The target is a DUF4145 domain-containing protein from Mycobacteriaceae.

Target sequence: MTEESTRSKMPISYSELALLEPKAAVLLMFNHLEGLLKRSFKHQYPDERQPDNVAALTKKLVSKGVIDARLKGRLDDLRERRNRIAHDDPRVTHQEADHYFNSLGDALHELTHTSLYR

Starting nanobody binder, numbered sequentially along the chain: EVQLVESGGGLVQAGGSLRLSCAASGRTFGIYDMGWFRQAPGKERTFVARIFIFNDVTYYADSVKGRFTISRDNAKNTVYLQMNSLKPEDTAIYYCAAINPFSSSDRVDYWGQGTQVTVSS

This is the structural model for those sequences.
Amino acid sequence: MTEESTRSKMPISYSELALLEPKAAVLLMFNHLEGLLKRSFKHQYPDERQPDNVAALTKKLVSKGVIDARLKGRLDDLRERRNRIAHDDPRVTHQEADHYFNSLGDALHELTHTSLYR
Amino acid sequence: EVQLVESGGGLVQAGGSLRLSCAASGRTFGIYDMGWFRQAPGKERTFVARIFIFNDVTYYADSVKGRFTISRDNAKNTVYLQMNSLKPEDTAIYYCAAINPFSSSDRVDYWGQGTQVTVSS
Repeated sequence: MTEESTRSKMPISYSELALLEPKAAVLLMFNHLEGLLKRSFKHQYPDERQPDNVAALTKKLVSKGVIDARLKGRLDDLRERRNRIAHDDPRVTHQEADHYFNSLGDALHELTHTSLYR
Repeated sequence: EVQLVESGGGLVQAGGSLRLSCAASGRTFGIYDMGWFRQAPGKERTFVARIFIFNDVTYYADSVKGRFTISRDNAKNTVYLQMNSLKPEDTAIYYCAAINPFSSSDRVDYWGQGTQVTVSS
């Protein structure tokens, strides 16, 4: 039985979470990106109906010219990977979770160059 | 364009206190972890403190734990570093950093220009 204080401590970074709980890290990190996108959309377009999910949100951002089809494709791939892990994949290595993190990070960085965050 | 501007550095006696501020432009403040790094003369830039965007958990380098406190004010888009019990070893240029919350390598996407802290004995 591990000591409660050691087991309950939150990791410093998502890379540490990937070492400890790779599947949970992927699920958590995508949910955080989704939350960031929803808040940013509401801030930029306060008079528009908030899209219900990230797929609808990214489709709307393309129609507004905020992101291009390439960035939407990247975001869609990240969402679909999360969905497969949540439903079907019983194992995720920490290396796979690290790759997912860096792909999310790259997508975030690209988003910061769009009108959504300027 | 993303800009981070530090302030609050200066000369202080050992045992004293300083509070550093970092103002972030645009909406990047609400999407990045924020952190502080420092670079002593002739040395590499090293980690000091980080505050996570999603849960406000804070982490510190061992050399500053218990003496420094990182915090943020979302209304002012500002992150702070409260530095107490300062030592000559804390003398450095302090840099504000926007740390990618998703990077496995704790990648810094944006740096400030730095503010000098000098602790005299």

All structures and outcomes described here are predictions from a structural model, and none has been verified by measurement.

Introduced into the binder, Gly30Ser/Asp109Gln gives a predicted affinity far below that of the starting design, which remains the reference. In CDR1, Gly30 grazes target Leu36 and Arg39, while in CDR3, Asp109 packs against target His109 and hydrogen-bonds to it. The candidate cannot be placed reliably on the target, so its contacts are unknown. Losing either glycine's flexibility or the charge beside the histidine could be responsible.

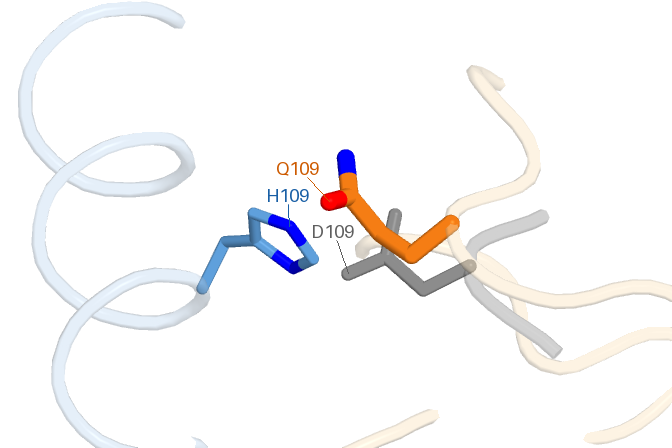
Asp109Gln near target His109, with the old side chain in gray, the new one in orange and target residues in blue. The close-ups each come from a single predicted structure, whose polar contacts are dashed; only those that persist from model to model count as bonds in the text.

As for Ser104Gly in CDR3, the binder is predicted to bind about as well as before, and the swap is not kept. Ser104 hydrogen-bonds through its backbone to target Ser15 and Asn102, and glycine retains the first bond. Binder Arg107 loses its bond to target Gly105, perhaps offset by new packing of binder Phe52 and Tyr59 on target Pro11 and Met10, respectively.

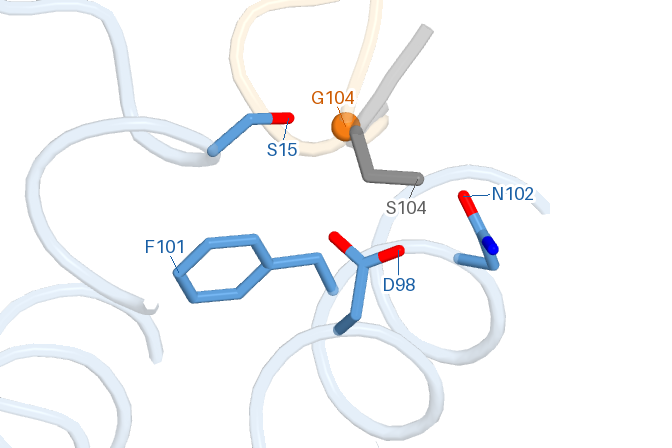
Ser104Gly among target Ser15, Asp98, Phe101 and Asn102.

Tyr32Asn in CDR1 seems, in the model, to hurt binding severely and is discarded. The tyrosine packs against target Thr112, whereas the asparagine candidate has no dependable pose. A short polar side chain probably cannot replace the broad ring, which may also support the binder's own loops.

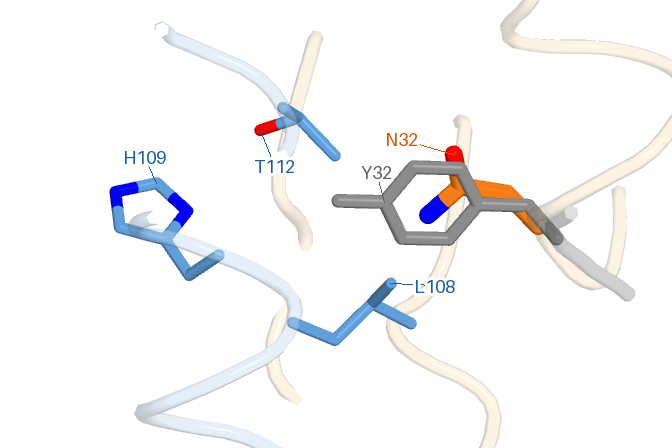
Tyr32Asn facing target Leu108, His109 and Thr112.

The predicted affinity of the Phe52Tyr/Asp106Met variant comes out ahead, and this candidate becomes the reference. In CDR2, Phe52 packs on target Ile12, while Tyr52 only brushes Pro11 and Ser13 in this model. Binder position 106, in CDR3, makes no consistent target contact with either side chain. Elsewhere, binder Phe102 gains packing on target Phe101, and binder Arg107 loses its bond to Gly105. These contacts do not clearly explain the gain, and neither swap can be credited alone.

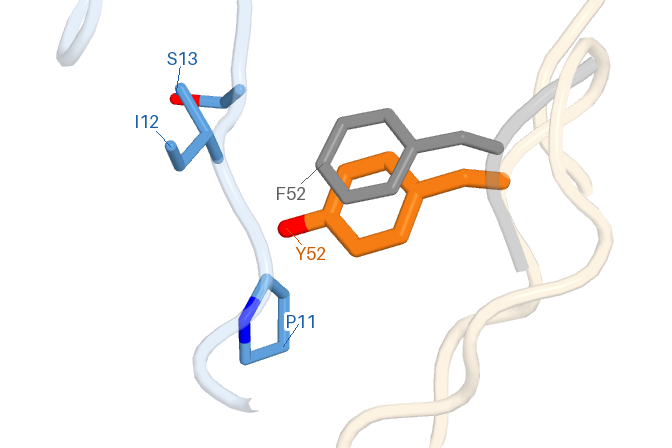
Phe52Tyr beside target Pro11, Ile12 and Ser13.

In the Ser104Gly variant of this new reference, the binder's modelled hold on the target is essentially unchanged, so serine stays. Here Ser104 packs on target Phe101, whereas glycine merely grazes Ser15. Binder Tyr32 picks up target Leu108, but binder Phe102 loses target Phe101, and binder Asp109 loses its hydrogen bond to His109. The serine side chain appears to contribute little.

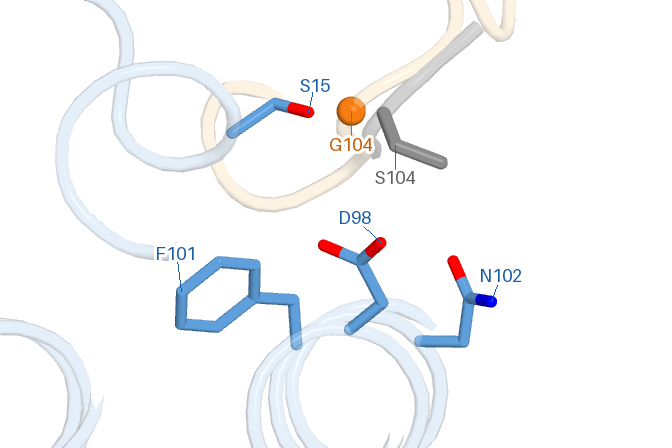
Ser104Gly with target Ser15, Asp98, Phe101 and Asn102.

Following Tyr32Met/Phe102Leu, the target is expected to be bound worse than by the reference, and both swaps are dropped. Met32 hardly reaches target Thr112, on which the tyrosine packs. In CDR3, Phe102 fills a largely hydrophobic pocket formed by target Tyr14, Met29, His32, Leu33, Phe101, Leu104, Gly105 and Leu108. Leucine retains the aliphatic partners and makes a backbone hydrogen bond with Gly105, but loses the three aromatic ones. Either missing binder ring could account for the decline.

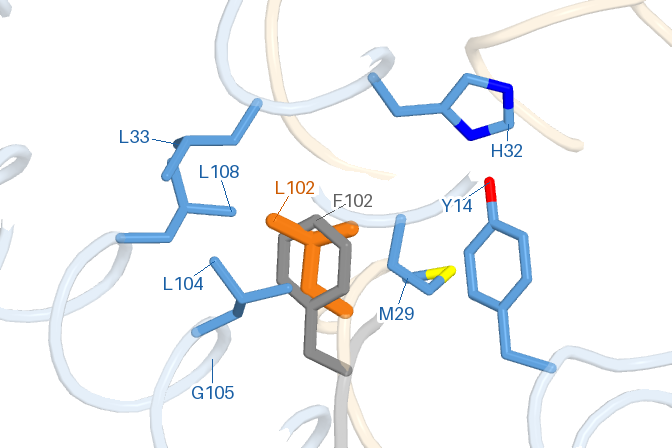
Phe102Leu among target Tyr14, Met29, His32, Leu33, Leu104, Gly105 and Leu108.

Introduced into CDR1, Thr28Ile improves the predicted affinity and is carried forward in the reference. Threonine makes only glancing contact with target Thr112, whereas isoleucine packs against it, and binder Tyr32 gains packing on target Leu108. The larger nonpolar side chain plausibly covers the threonine methyl group better. The gain comes despite the loss of the hydrogen bond from binder Asp109 to target His109, suggesting that this bond is dispensable.

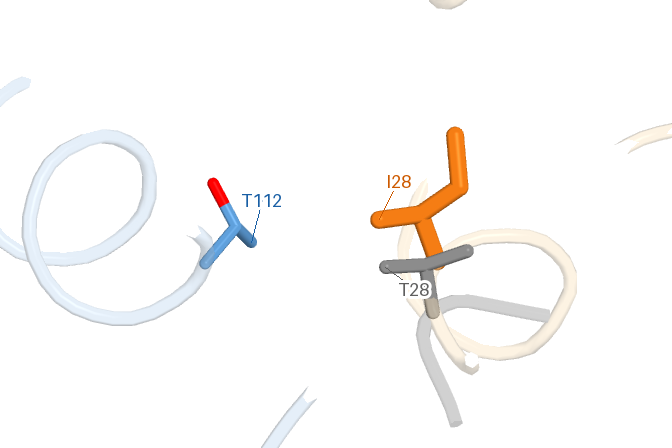
Thr28Ile next to target Thr112.

As for Ile53Val/Ser104Gly, the binder ends up with about the same predicted affinity, and the reference stands. Neither residue at CDR2 position 53 contacts the target consistently. Ser104 now packs on target Phe101 and bonds to Asn102 through both backbone and side chain. Glycine trades these for a backbone bond to Ser15, apparently at little cost.

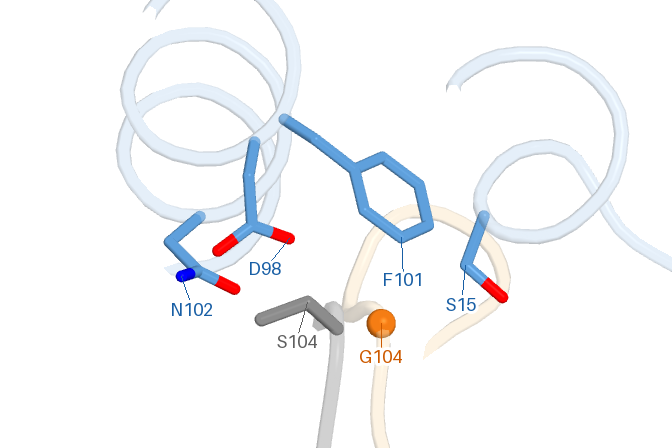
Ser104Gly near target Ser15, Asp98, Phe101 and Asn102.

Phe54Thr/Pro101Gly appears to weaken modelled binding and is not adopted. In CDR2, Phe54 packs on target Tyr14 and His32, while threonine barely reaches His32. In CDR3, Pro101 packs on target Leu108, while glycine only skims Tyr14 and Phe101. Binder Tyr52, which packs on Ile12 in the current reference, also loses that contact. Both swaps remove nonpolar surface, and glycine may loosen the loop that presents binder Phe102, but their effects cannot be separated.

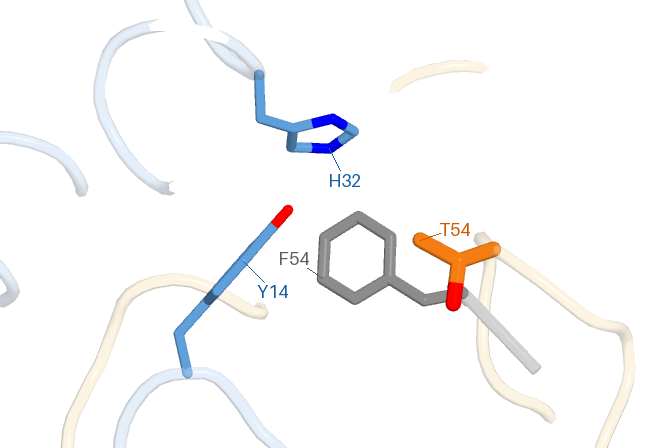
Phe54Thr opposite target Tyr14 and His32.

The computed affinity of Ser104Gly alone, set against the current reference, comes out even, and the swap is again left out. The serine's contacts with target Phe101 and Asn102 give way to light touches on Ser15, Asp98 and Asn102. Other binder residues may compensate: Ser103 bonds to target Ser15, Pro101 packs on Tyr14, and Asn55 bonds to the Pro11 backbone.

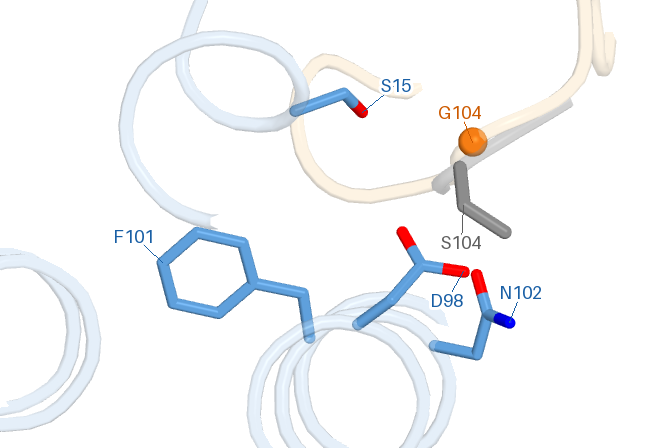
Ser104Gly alongside target Ser15, Asp98, Phe101 and Asn102.

In the Gly26Gln/Asn55Lys variant, the binder's predicted hold on the target is weaker, so the reference is retained. In CDR1, Gln26 packs on target Tyr117 and Arg118, which glycine only grazes, but neighboring binder Arg27 loses its packing on Tyr117. In CDR2, Lys55 gives up the asparagine's faint contact with target Ile12, and binder Tyr52 loses Ile12 too. The new contacts may simply displace more useful ones.

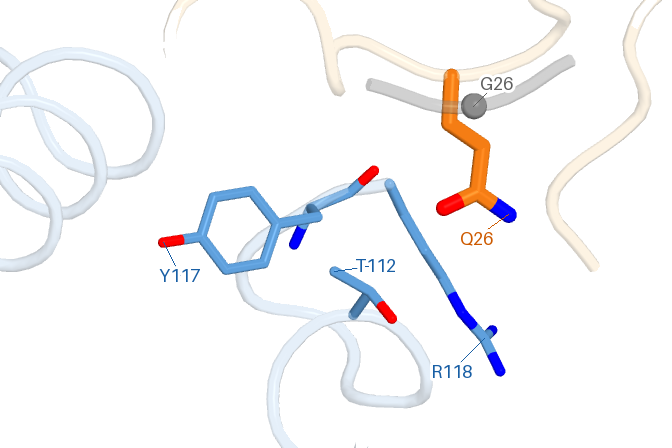
Gly26Gln near target Thr112, Tyr117 and Arg118.

Following Ile31Val in CDR1, the target is predicted to be bound about as well as by the reference, which keeps its isoleucine. Both residues pack on target Leu36 and Tyr117, and valine also touches Leu108. This nonpolar patch seems to accept either branched side chain.

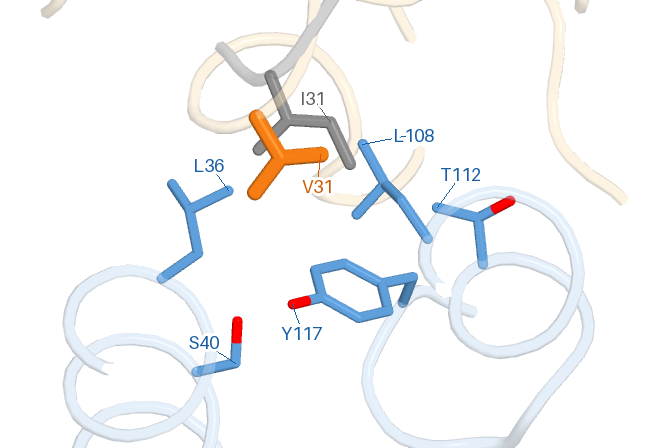
Ile31Val among target Leu36, Ser40, Leu108, Thr112 and Tyr117.

Introduced together, Phe54Leu/Tyr110Arg compromise the predicted affinity and are set aside. Leu54 packs on target Ser13 and Tyr14 instead of Tyr14 and His32. In CDR3, Tyr110 packs on target His109 and Thr112 and hydrogen-bonds to the latter, whereas arginine bonds to the Thr112 backbone and engages His113. Binder Val2, Ile31 and Tyr32 gain contacts, but Ile31 loses target Tyr117, and Ser104 loses its backbone bond to target Asn102. The new polar contacts may not repay the lost aromatic packing.

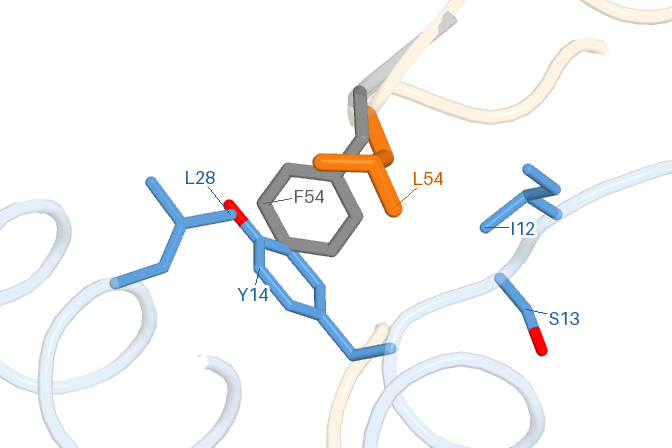
Phe54Leu near target Ile12, Ser13, Tyr14 and Leu28, with the old binder superposed on the new pose.

As for Phe54Ile, the binder is expected to bind much as before, and phenylalanine stays. Isoleucine loses the packing on target Tyr14 and His32 and finds no steady replacement. Binder Tyr52 and Ser104 also lose contacts, while Arg27 bonds to target Ser40 and Val57 packs on Pro11. The ring at position 54 thus seems nonessential, which hints that Pro101Gly and Tyr110Arg contribute to the earlier declines, although neither is tested alone.

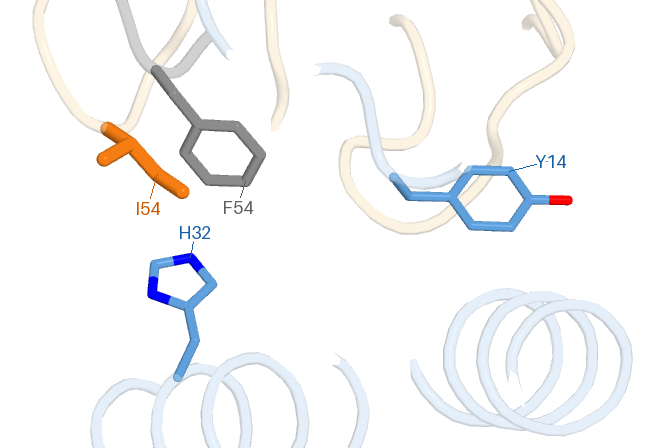
Phe54Ile opposite target Tyr14 and His32.

Tyr52Phe/Phe102Ile seems to reduce predicted binding sharply and is not kept. The restored Phe52 only brushes target Pro11 instead of packing on Ile12. Ile102 retains target Met29, Leu104 and Leu108 but loses Tyr14, His32, Phe101 and Gly105, and binder Tyr32 loses Leu108. As with leucine, an underfilled pocket is a plausible cause, though the reversion at position 52 may share responsibility.

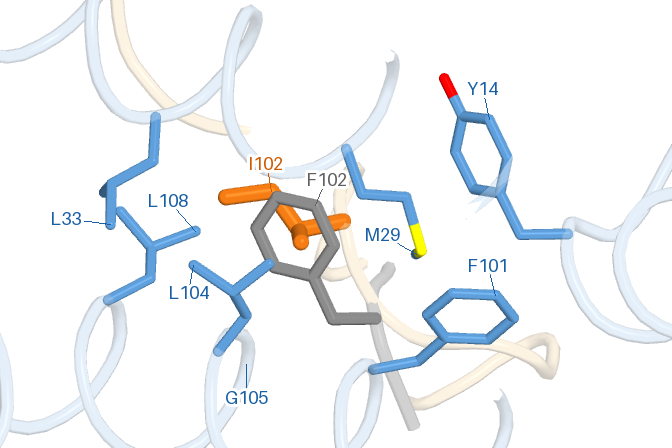
Phe102Ile among target Tyr14, Met29, Leu33, Phe101, Leu104, Gly105 and Leu108.

The modelled affinity of the Ser103Arg/Tyr110Glu variant comes out behind, leaving the reference unchanged. In CDR3, Ser103 lightly touches target Ser15, Phe101 and Asn102, whereas arginine packs on Gly105 and forms a salt bridge with target Asp106. Glu110 gives up the tyrosine's contacts with target His109 and Thr112 and only grazes His113, although binder Tyr32 gains a bond to Thr112. Losing the Tyr110 ring may outweigh the added salt bridge.

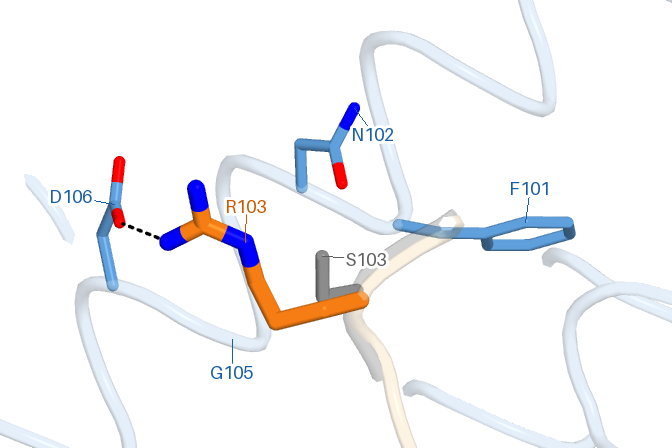
Ser103Arg facing target Phe101, Asn102, Gly105 and Asp106.

The best design overall carries Thr28Ile/Phe52Tyr/Asp106Met. It is predicted to bind far better than the starting nanobody, with moderate confidence in the modelled interface.

Final sequence: EVQLVESGGGLVQAGGSLRLSCAASGRIFGIYDMGWFRQAPGKERTFVARIYIFNDVTYYADSVKGRFTISRDNAKNTVYLQMNSLKPEDTAIYYCAAINPFSSSMRVDYWGQGTQVTVSS

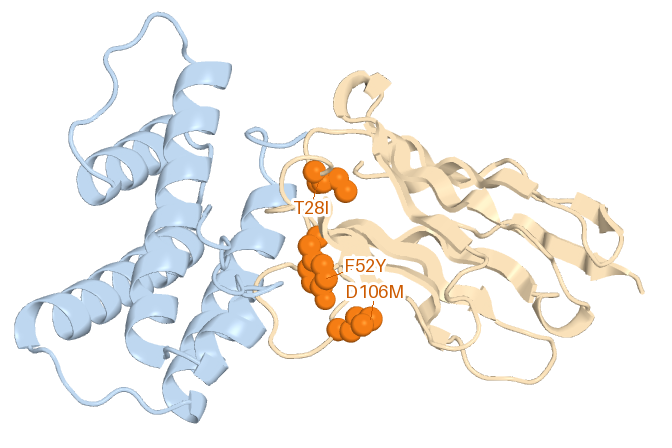
The final complex, with the target in pale blue, the binder in pale orange and side chains that differ from the start as orange spheres.

For this target, the predictions favor nonpolar and aromatic packing across its helices. Binder Phe102 fills the pocket around target Met29, His32, Leu104 and Leu108, with Pro101 alongside. Target Thr112 is best covered by the nonpolar Ile28 and the rings of Tyr32 and Tyr110, and target Leu36 and Tyr117 accept isoleucine or valine at binder position 31. Tyr52 and Met106 are favored as a pair. Binder Arg27 on target Tyr117, Asn100 on Gly105 and the Arg107 salt bridge to target Asp106 persist but are untested. Binder position 104 tolerates serine or glycine, and position 54 phenylalanine or isoleucine. The predictions argue most directly against asparagine at binder position 32 and, from paired swaps only, against aliphatic residues at 102, charged residues at 110 and glycine at 101.